Ranking antibody variants against a SMI1/KNR4 family protein

How does an antibody accommodate charged and oily side chains on one small surface? The target, a SMI1/KNR4 family protein from Bacillota (possibly one domain of it), offers a mostly helical site where lysine and arginine lie among leucine, isoleucine and tyrosine. Covering nonpolar groups is generally favorable, whereas stripping water from a charge has a cost that new interactions must repay.

Target sequence: MTYTEYLSKIKDSNINLERLNIVIGRKTNVPYSKGCYQENDIWYFYDVNERQDLVITKTGTEDEIFGYLYLITRALLKQYRS

Starting antibody Fv: VH: QVQLQESGPGLVKPSETLSLTCTVSGFTSDDDQWHWVRQAPGKGLEWLGVIDNAGAAEYNTPFTSRLTISVDTSKNQFSLKLSSVTAADTAVYYCARETKDDDYHWGQGTLVTVSS VL: EIVLTQSPDFQSVTPKEKVTITCRASQSVGNNLHWYQQKPDQSPKLLIKHANTLQSGIPSRFSGSGSGTDFTLTINSLEAEDAATYYCQQDYTLPYTFGQGTKLEIK

Here is the predicted structure of the unmutated complex.
């Protein structure tokens, strides 16, 4: 899944990525954030813990990382349906 | 309408890899997610992990180092590999479908015994 | 991880009595709480979806209530066939979790 495909899939959910604490294209130290960024043609997925440590938990291609981000986004979106 | 069937060896030796396949038949959606759940004899249900049709997976924390879930959409199958098994991995293993609307469809389960 | 704690662990019940099983979540799960029935040597059967939505083919004596952290499964006028283990399950956040189970037996 590309970045563009990811954005298209979540558009219909009417949910702001900021409300899910999802950050795309940069690092953050905001606690409990999830995000991804590209460096040297490799994509990285990270979680930010309560101590503001950015922890890289997956690496891969654009397709792999946005596929994983979509899996996580779908899990987070359930919280808005309740 | 949708049917799931687990298959694989019922006996696995300690330290080896437990390998199971779930075969899916009937009408499915691109938004479906595929789960593995297990139940040790006389114990409760334990969620192992999930995979989607694009191959993105997430695992329960105790299993992240030794569990792999994979999908083959051309065969309508998804699979589980659990490495370095012990007697504690003896359980009935279930595959399950989760729809976008939180409907759940379960396989019949298959008992896997880890024993010498 | 969200821990689901069921109460009671075990209950022996007279037929036609009302049965109440509770599930308490360690943090809010909204209405993303489901109830399953499991009979010996069978796979779990979904009874109630989203706290209170009775599934097709499930007898109307089953009902569910609650939201957030406190949930209840009720069986009005227990039948002999209702002897089983009951589980709550949350799919609010990964990892998904189950309660420890409540075993119902008939006196």
């Amino acid at each position: 899944m590309t970045y563009t495909e990811y954005l298209s899939k979540i558009k219909d959910s009417n949910i702001n990525l900021e409300r899910l604490n999802i950050v795309i294209g940069r690092k953050t130290n905001v606690p409990y954030s999830k995000g991804c960024y590209q460096e040297n043609d490799i994509w990285y997925f990270y979680d930010v813990n309560e101590r503001q440590d950015l922890v890289i938990t997956k690496t891969g291609t654009e397709d792999e990382i946005f596929g994983y981000l979509y899996l996580i986004t779908r899990a987070l979106l359930k919280q808005y349906r309740s | 309408q949708v049917q799931l069937q687990e298959s694989g060896p019922g006996l696995v030796k300690p330290s080896e890899t437990l390998s199971l396949t779930c075969t899916v038949s009937g009408f499915t959606s691109d938004d479906d997610q595929w789960h593995w759940v297990r139940q040790a004899p006389g114990k409760g249900l334990e969620w192992l992990g999930v995979i989607d049709n694009a191959g993105a997976a997430e695992y329960n924390t105790p299993f992240t180092s030794r569990l792999t879930i994979s999908v083959d959409t051309s065969k309508n199958q998804f699979s589980l590999k659990l490495s370095s098994v012990t007697a504690a991995d003896t359980a009935v293993y279930y595959c399950a479908r989760e729809t976008k609307d939180d409907d759940y469809h379960w396989g019949q389960g298959t008992l896997v015994t880890v024993s010498s | 991880e969200i821990v689901l704690t069921q109460s009671p662990d075990f209950q022996s019940v007279t037929p036609k009595e009302k049965v109440t099983i509770t599930c308490r979540a360690s943090q809010s799960v909204g209405n993303n709480l489901h109830w399953y029935q499991q009979k010996p040597d069978q796979s779990p059967k979904l009874l109630i979806k989203h706290a209170n939505t009775l599934q097709s083919g499930i007898p109307s004596r089953f009902s569910g209530s609650g939201s957030g952290t406190d949930f209840t499964l009720t069986i009005n006028s227990l039948e002999a066939e209702d002897a089983a283990t009951y589980y709550c399950q949350q799919d609010y956040t990964l990892p998904y979790t189950f309660g420890q189970g409540t075993k119902l037996e008939i006196k």

Every structure and binding outcome here is predicted, and none comes from measurement. Antibody residues are marked VH or VL, and unmarked residues belong to the target. Numbering is sequential along each chain. Each variant is built from and compared with the reference, the best design so far.

Problem 1. Does VH p.Gln33Glu lose or gain affinity relative to the starting design?

Solution. Neither is predicted, so the reference stays. In CDR-H1, glutamine rests against Arg74. Glutamate keeps that contact and adds a salt bridge, whose benefit may be offset by the cost of dehydrating the charges.

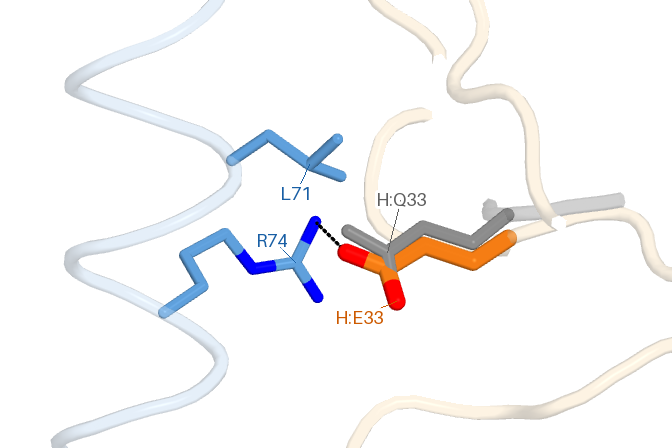
VH p.Gln33Glu near Leu71 and Arg74, with the old side chain gray, the new one orange and target residues blue. Here and below, any dashes link polar atoms that lie close in one sampled model; the text follows the consensus of the predictions, so the two can differ.

Problem 2. Is VH p.Asp31Trp worse at binding than the reference?

Solution. Yes, it is predicted to be far worse and is dropped. The CDR-H1 aspartate makes a backbone hydrogen bond to Arg74. With tryptophan, the antibody cannot be placed reliably, suggesting that this position tolerates bulk or loss of charge poorly.

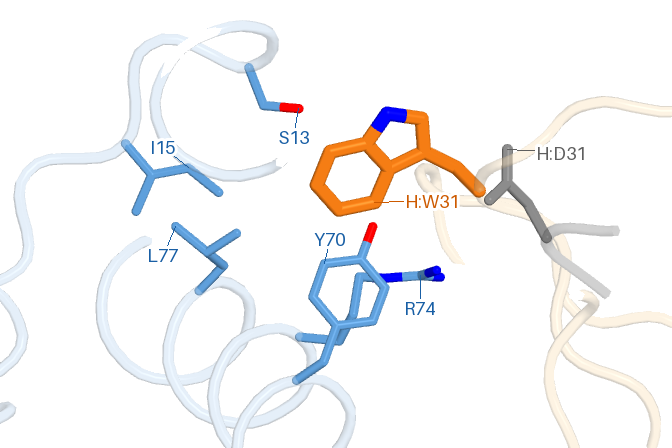
VH p.Asp31Trp with Ser13, Tyr70 and Arg74.

Problem 3. Is binding lost with VL p.Leu94Phe?

Solution. No, predicted binding improves, and this variant becomes the reference. Leucine in CDR-L3 lies against Ala75, while phenylalanine reaches both Ala75 and Ile72. The larger ring probably covers this nonpolar stretch of helix more fully.

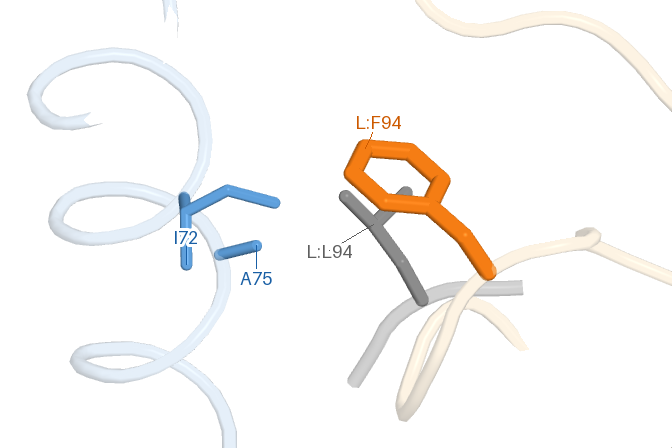
VL p.Leu94Phe with Ile72 and Ala75.

Problem 4. Can you tell whether VL p.Asp91Glu loses or gains affinity?

Solution. Neither gain nor loss is computed, and aspartate stays. Both acids form a salt bridge from CDR-L3 to Lys78, whose flexible side chain presumably accommodates the extra methylene.

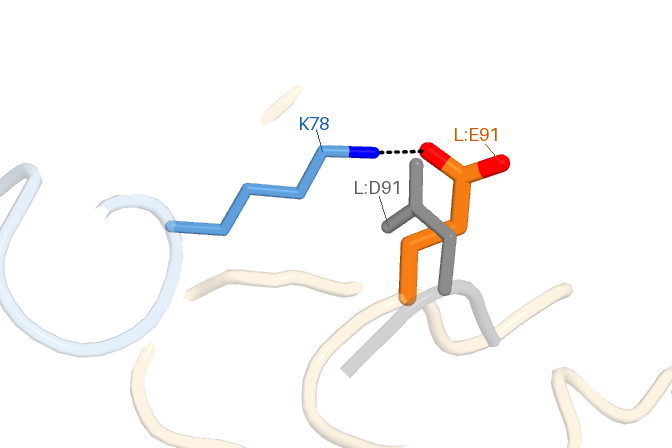
VL p.Asp91Glu with Lys78.

Problem 5. Is VH p.Ala57Thr a worse binder than the reference?

Solution. No, it is modelled as equivalent and is not kept. Either residue in this CDR-H2 position only grazes Tyr68 and Leu71. Elsewhere, VH Asp31 gains a hydrogen bond to Tyr70 without evident benefit.

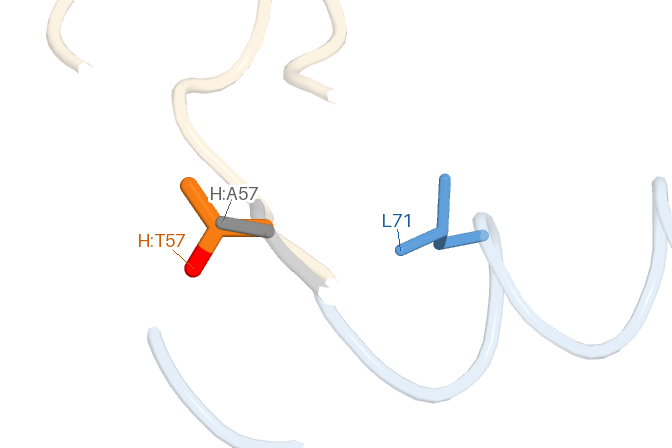
VH p.Ala57Thr with Leu71.

Problem 6. Is binding lost with VH p.Asp31Trp and VH p.Glu98Trp together?

Solution. Yes, predicted binding declines sharply, and both are discarded. VH Trp31 leans on Arg74 in place of the backbone hydrogen bond. In CDR-H3, VH Trp98 scarcely reaches Lys78, where glutamate forms a salt bridge, and the antibody shifts on the target. Because the first substitution is already very damaging alone, the share of the second is unknown.

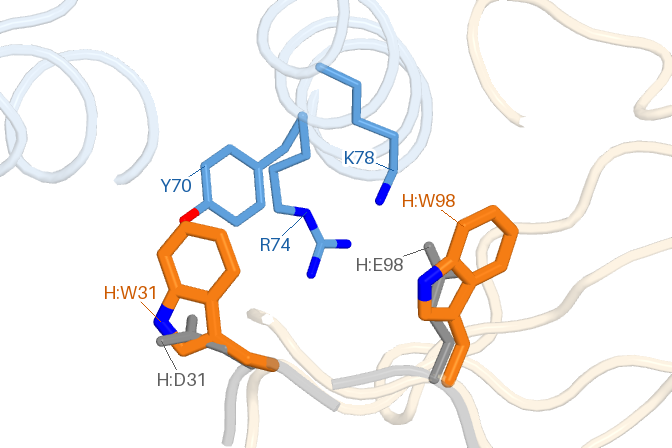
VH p.Asp31Trp and VH p.Glu98Trp with Tyr70, Arg74 and Lys78.

Problem 7. Does combining VH p.Ala56Gly with VL p.Asn32Arg lose or gain affinity?

Solution. It gains predicted affinity, and both substitutions enter the reference. In CDR-H2, alanine sits against Gly67 and Leu71, which glycine only brushes. In CDR-L1, asparagine touches Lys78 and hydrogen-bonds to its backbone. Arginine gives up that bond and lies along Lys78 and Ser82, bringing two positive charges close.

Meanwhile, VH Asp31 gains a salt bridge to Lys9 and a hydrogen bond to Tyr70, VH Asp52 meets Leu71, and VH Asp102 loses its bridges to Lys78 and Arg81. The gain may come from this redistribution, but neither substitution can be credited alone.

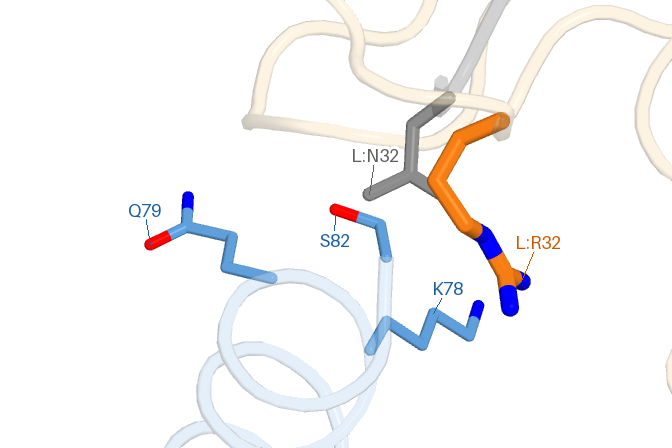
VL p.Asn32Arg with Lys78, Gln79 and Ser82.

Problem 8. Does VH p.Asp31Glu bind less well than the reference?

Solution. No, the prediction is about the same, so aspartate remains. Glutamate preserves the bonds to Lys9, Tyr70 and Arg74, adding a salt bridge to Arg74 and packing against Tyr70, while VH Asp52 loses contact with Leu71. Either acid appears to suit these basic surroundings.

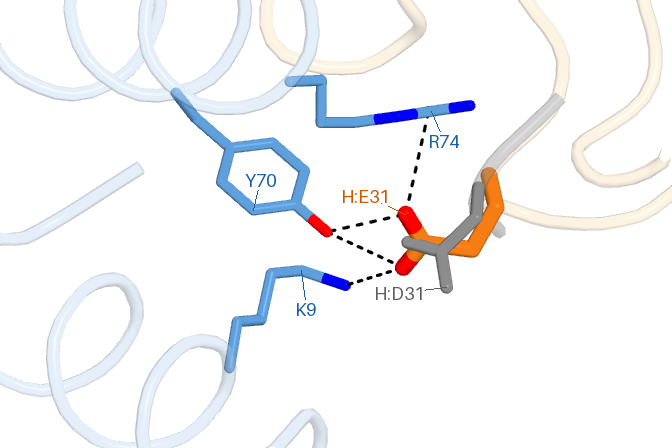
VH p.Asp31Glu with Lys9, Tyr70 and Arg74.

Problem 9. Is binding lost with VH p.Tyr104Ile?

Solution. No, it is predicted to be preserved, and the reference is unchanged. The CDR-H3 tyrosine only skims Lys78, and isoleucine makes no consistent contact, so there seems little to lose.

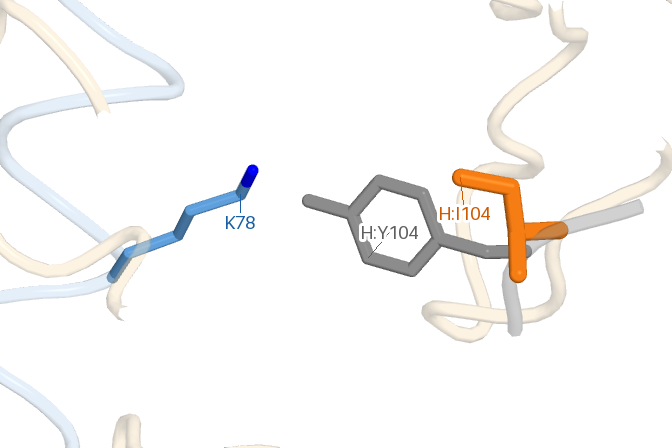
VH p.Tyr104Ile with Lys78.

Problem 10. Can you tell whether VL p.Arg32Asp loses or gains affinity?

Solution. It loses predicted affinity, so arginine stays. Aspartate trades the contacts with Lys78 and Ser82 for a salt bridge to Arg81. VH Asp102 regains both its bridges, while VH Asp52 leaves Leu71. The charge pairing looks attractive, but another acid may be costly where VL Asp91 and VH Asp102 already converge on these basic residues.

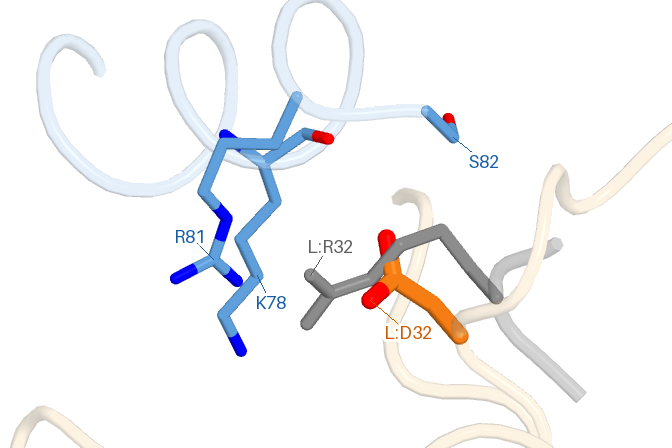
VL p.Arg32Asp with Lys78, Arg81 and Ser82.

Problem 11. Is VL p.Thr93Val worse at binding than the reference?

Solution. No, it is computed to be equivalent, and threonine is retained. Valine has a similar shape but no hydroxyl, so the hydrogen bond from this CDR-L3 position to Gln79 becomes a glancing contact. That bond is perhaps worth little more than one to water.

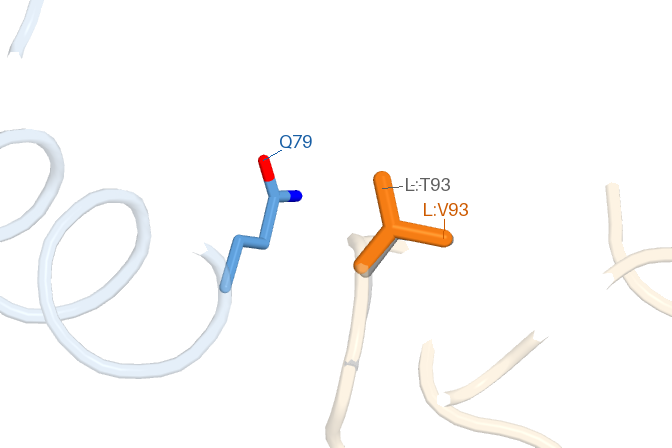
VL p.Thr93Val with Gln79.

Problem 12. Is binding lost with VL p.Arg32Glu?

Solution. Yes, modelled binding declines, and the variant is set aside. Glutamate still lies against Lys78, loses Ser82 and bridges to Arg81, while VH Asp102 again pairs with Lys78 and Arg81. Two acids of different lengths both do worse, which points to negative charge as the likely difficulty.

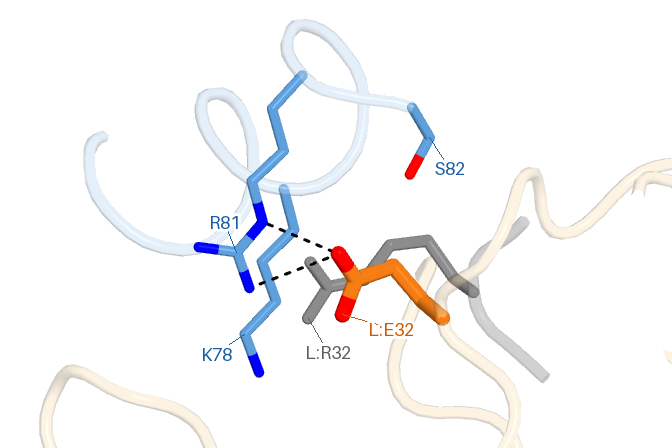
VL p.Arg32Glu with Lys78, Arg81 and Ser82.

Problem 13. Does VH p.Gly56Ser with VL p.Arg32Leu lose or gain affinity?

Solution. No change is predicted, and neither substitution is kept. Where glycine hardly makes contact, serine hydrogen-bonds to the backbone of Gly67 and Tyr68 and touches Leu71. Leucine keeps arginine's packing against Lys78 and Ser82 without its charge.

Lys78 gains a salt bridge from VH Asp102 and a backbone hydrogen bond from VL Asp91. However, VH Asp31 releases Lys9 and Tyr70, and VH Ala54 leaves Met1. These gains and losses may cancel.

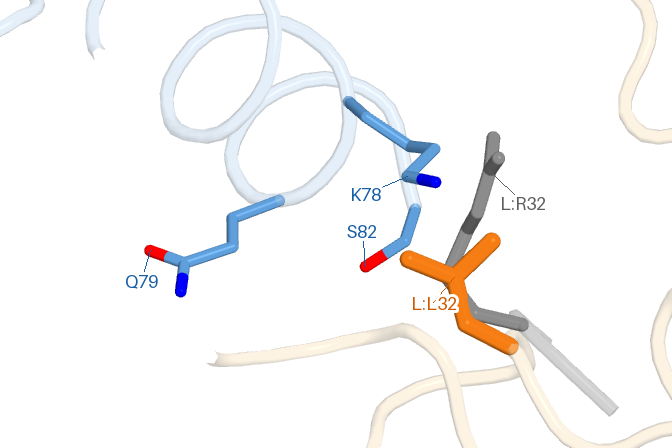
VL p.Arg32Leu with Lys78, Gln79 and Ser82.

Problem 14. Is VH p.Asp52Asn a worse binder than the reference?

Solution. No, it is predicted to be better and becomes the reference. The CDR-H2 aspartate sits against Leu71, whereas asparagine hydrogen-bonds to the backbone of Gly67. A neutral amide can donate such a bond and is probably easier to bury near leucine. Elsewhere, VH Asp30 gains a salt bridge to Lys9, and VH Lys100 a hydrogen bond to Ser13.

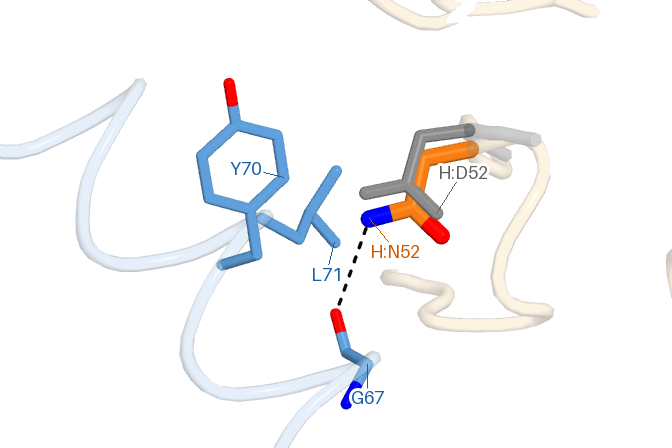
VH p.Asp52Asn with Gly67, Tyr70 and Leu71.

Problem 15. Is binding lost with VH p.Lys100Leu?

Solution. No, computed binding holds level, and lysine stays. In CDR-H3, leucine exchanges the Ser13 hydrogen bond for packing against Arg74. That arginine also gains contact with VH Gln33 and a bridge to VH Glu98, while VH Asp30 loses Lys9. The trade appears even.

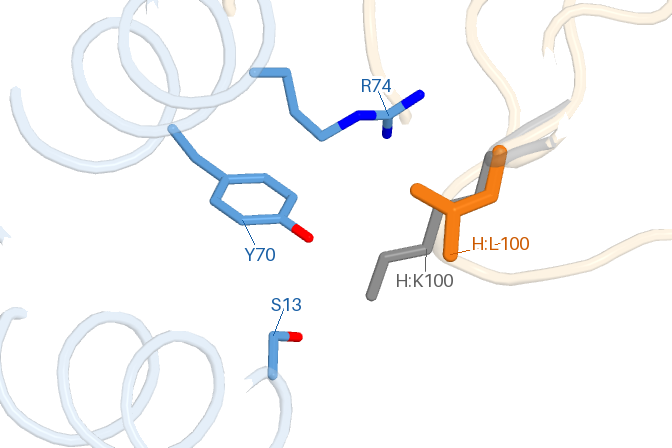
VH p.Lys100Leu with Ser13, Tyr70 and Arg74.

Problem 16. Can you tell whether VL p.Arg32Gln loses or gains affinity?

Solution. Neither is expected, so the reference stands. Glutamine keeps contact with Lys78 but not Ser82. VH Asp102 bridges to Lys78 and VL Asp91 presses against it, while VL Tyr96 loses its hydrogen bond to Lys78 and VL Tyr92 leaves Ser82. Positive charge thus seems unnecessary at VL position 32.

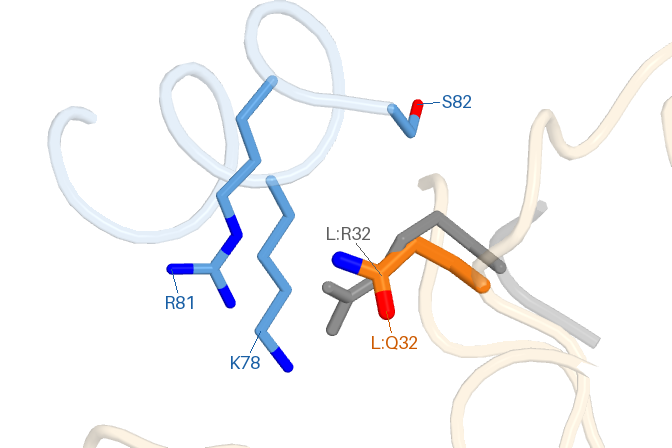
VL p.Arg32Gln with Lys78, Arg81 and Ser82.

Problem 17. Does VH p.Thr99Asp with VL p.Val29Asn bind less well than the reference?

Solution. No, the pair is predicted to be equivalent and is not adopted. In CDR-H3, aspartate only brushes Arg74, as threonine does. In CDR-L1, asparagine loses valine's faint contact with Ser82. Both positions appear peripheral.

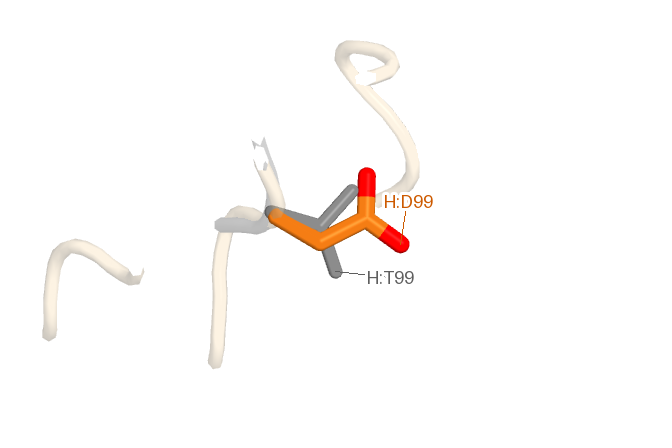
VH p.Thr99Asp, with no target residue near enough to be drawn.

Problem 18. Is binding lost with VH p.Lys100Trp?

Solution. No, it is preserved in the prediction, and lysine again remains. Tryptophan replaces the Ser13 hydrogen bond with packing across Ser13, Arg74 and Leu77. Arg74 also picks up contact with VH Gln33, a bridge to VH Glu98 and a backbone hydrogen bond from VH Thr99. The contacts do not explain why no gain follows.

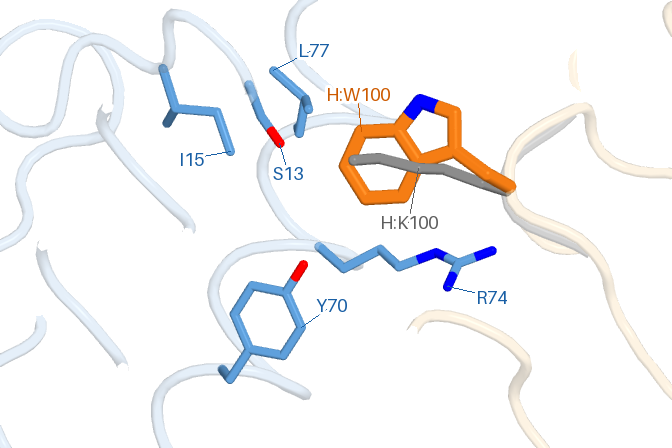
VH p.Lys100Trp with Ser13, Arg74 and Leu77.

The best design overall is the variant from Problem 14, carrying VL p.Leu94Phe, VH p.Ala56Gly, VL p.Asn32Arg and VH p.Asp52Asn. Its predicted binding is far better than that of the starting design, and its interface is modelled with confidence.

Final sequence: VH: QVQLQESGPGLVKPSETLSLTCTVSGFTSDDDQWHWVRQAPGKGLEWLGVINNAGGAEYNTPFTSRLTISVDTSKNQFSLKLSSVTAADTAVYYCARETKDDDYHWGQGTLVTVSS VL: EIVLTQSPDFQSVTPKEKVTITCRASQSVGNRLHWYQQKPDQSPKLLIKHANTLQSGIPSRFSGSGSGTDFTLTINSLEAEDAATYYCQQDYTFPYTFGQGTKLEIK

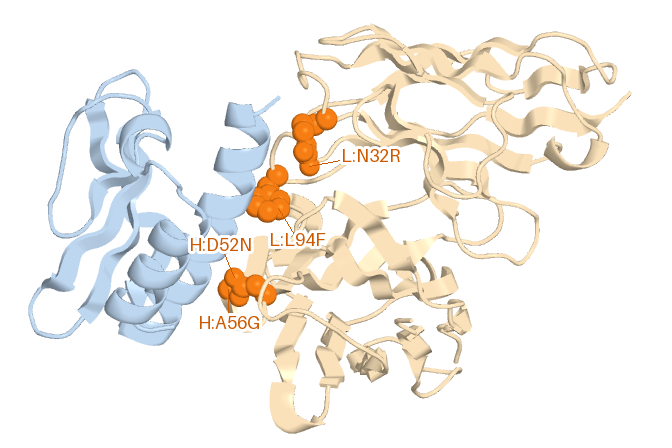
The final complex, with the target pale blue, the antibody pale orange and side chains that differ from the start as orange spheres.

Along the helix from Gly67 to Ala75, the predictions favor aromatic VL Phe94 over Leu71 and Ala75, and neutral VH Asn52 at the Gly67 backbone. VH Val50 and VH Glu58 also cover Leu71, although neither is varied. VH Gly56 is favored together with VL Arg32, and its separate value is unknown.

Around the basic residues, the predictions favor an acid of either length at VH position 31, facing Lys9, Tyr70 and Arg74. Lys78 pairs with VH Glu98 and with either acid at VL position 91. Beside it, VL position 32 suits arginine or glutamine, and possibly leucine, all long enough to lie against the lysine. VH position 100 accepts quite different side chains.

The predictions argue against tryptophan at VH position 31 and acids at VL position 32. They also caution against choosing a substitution merely because it adds a salt bridge, since several variants that do so rank no higher, or even lower.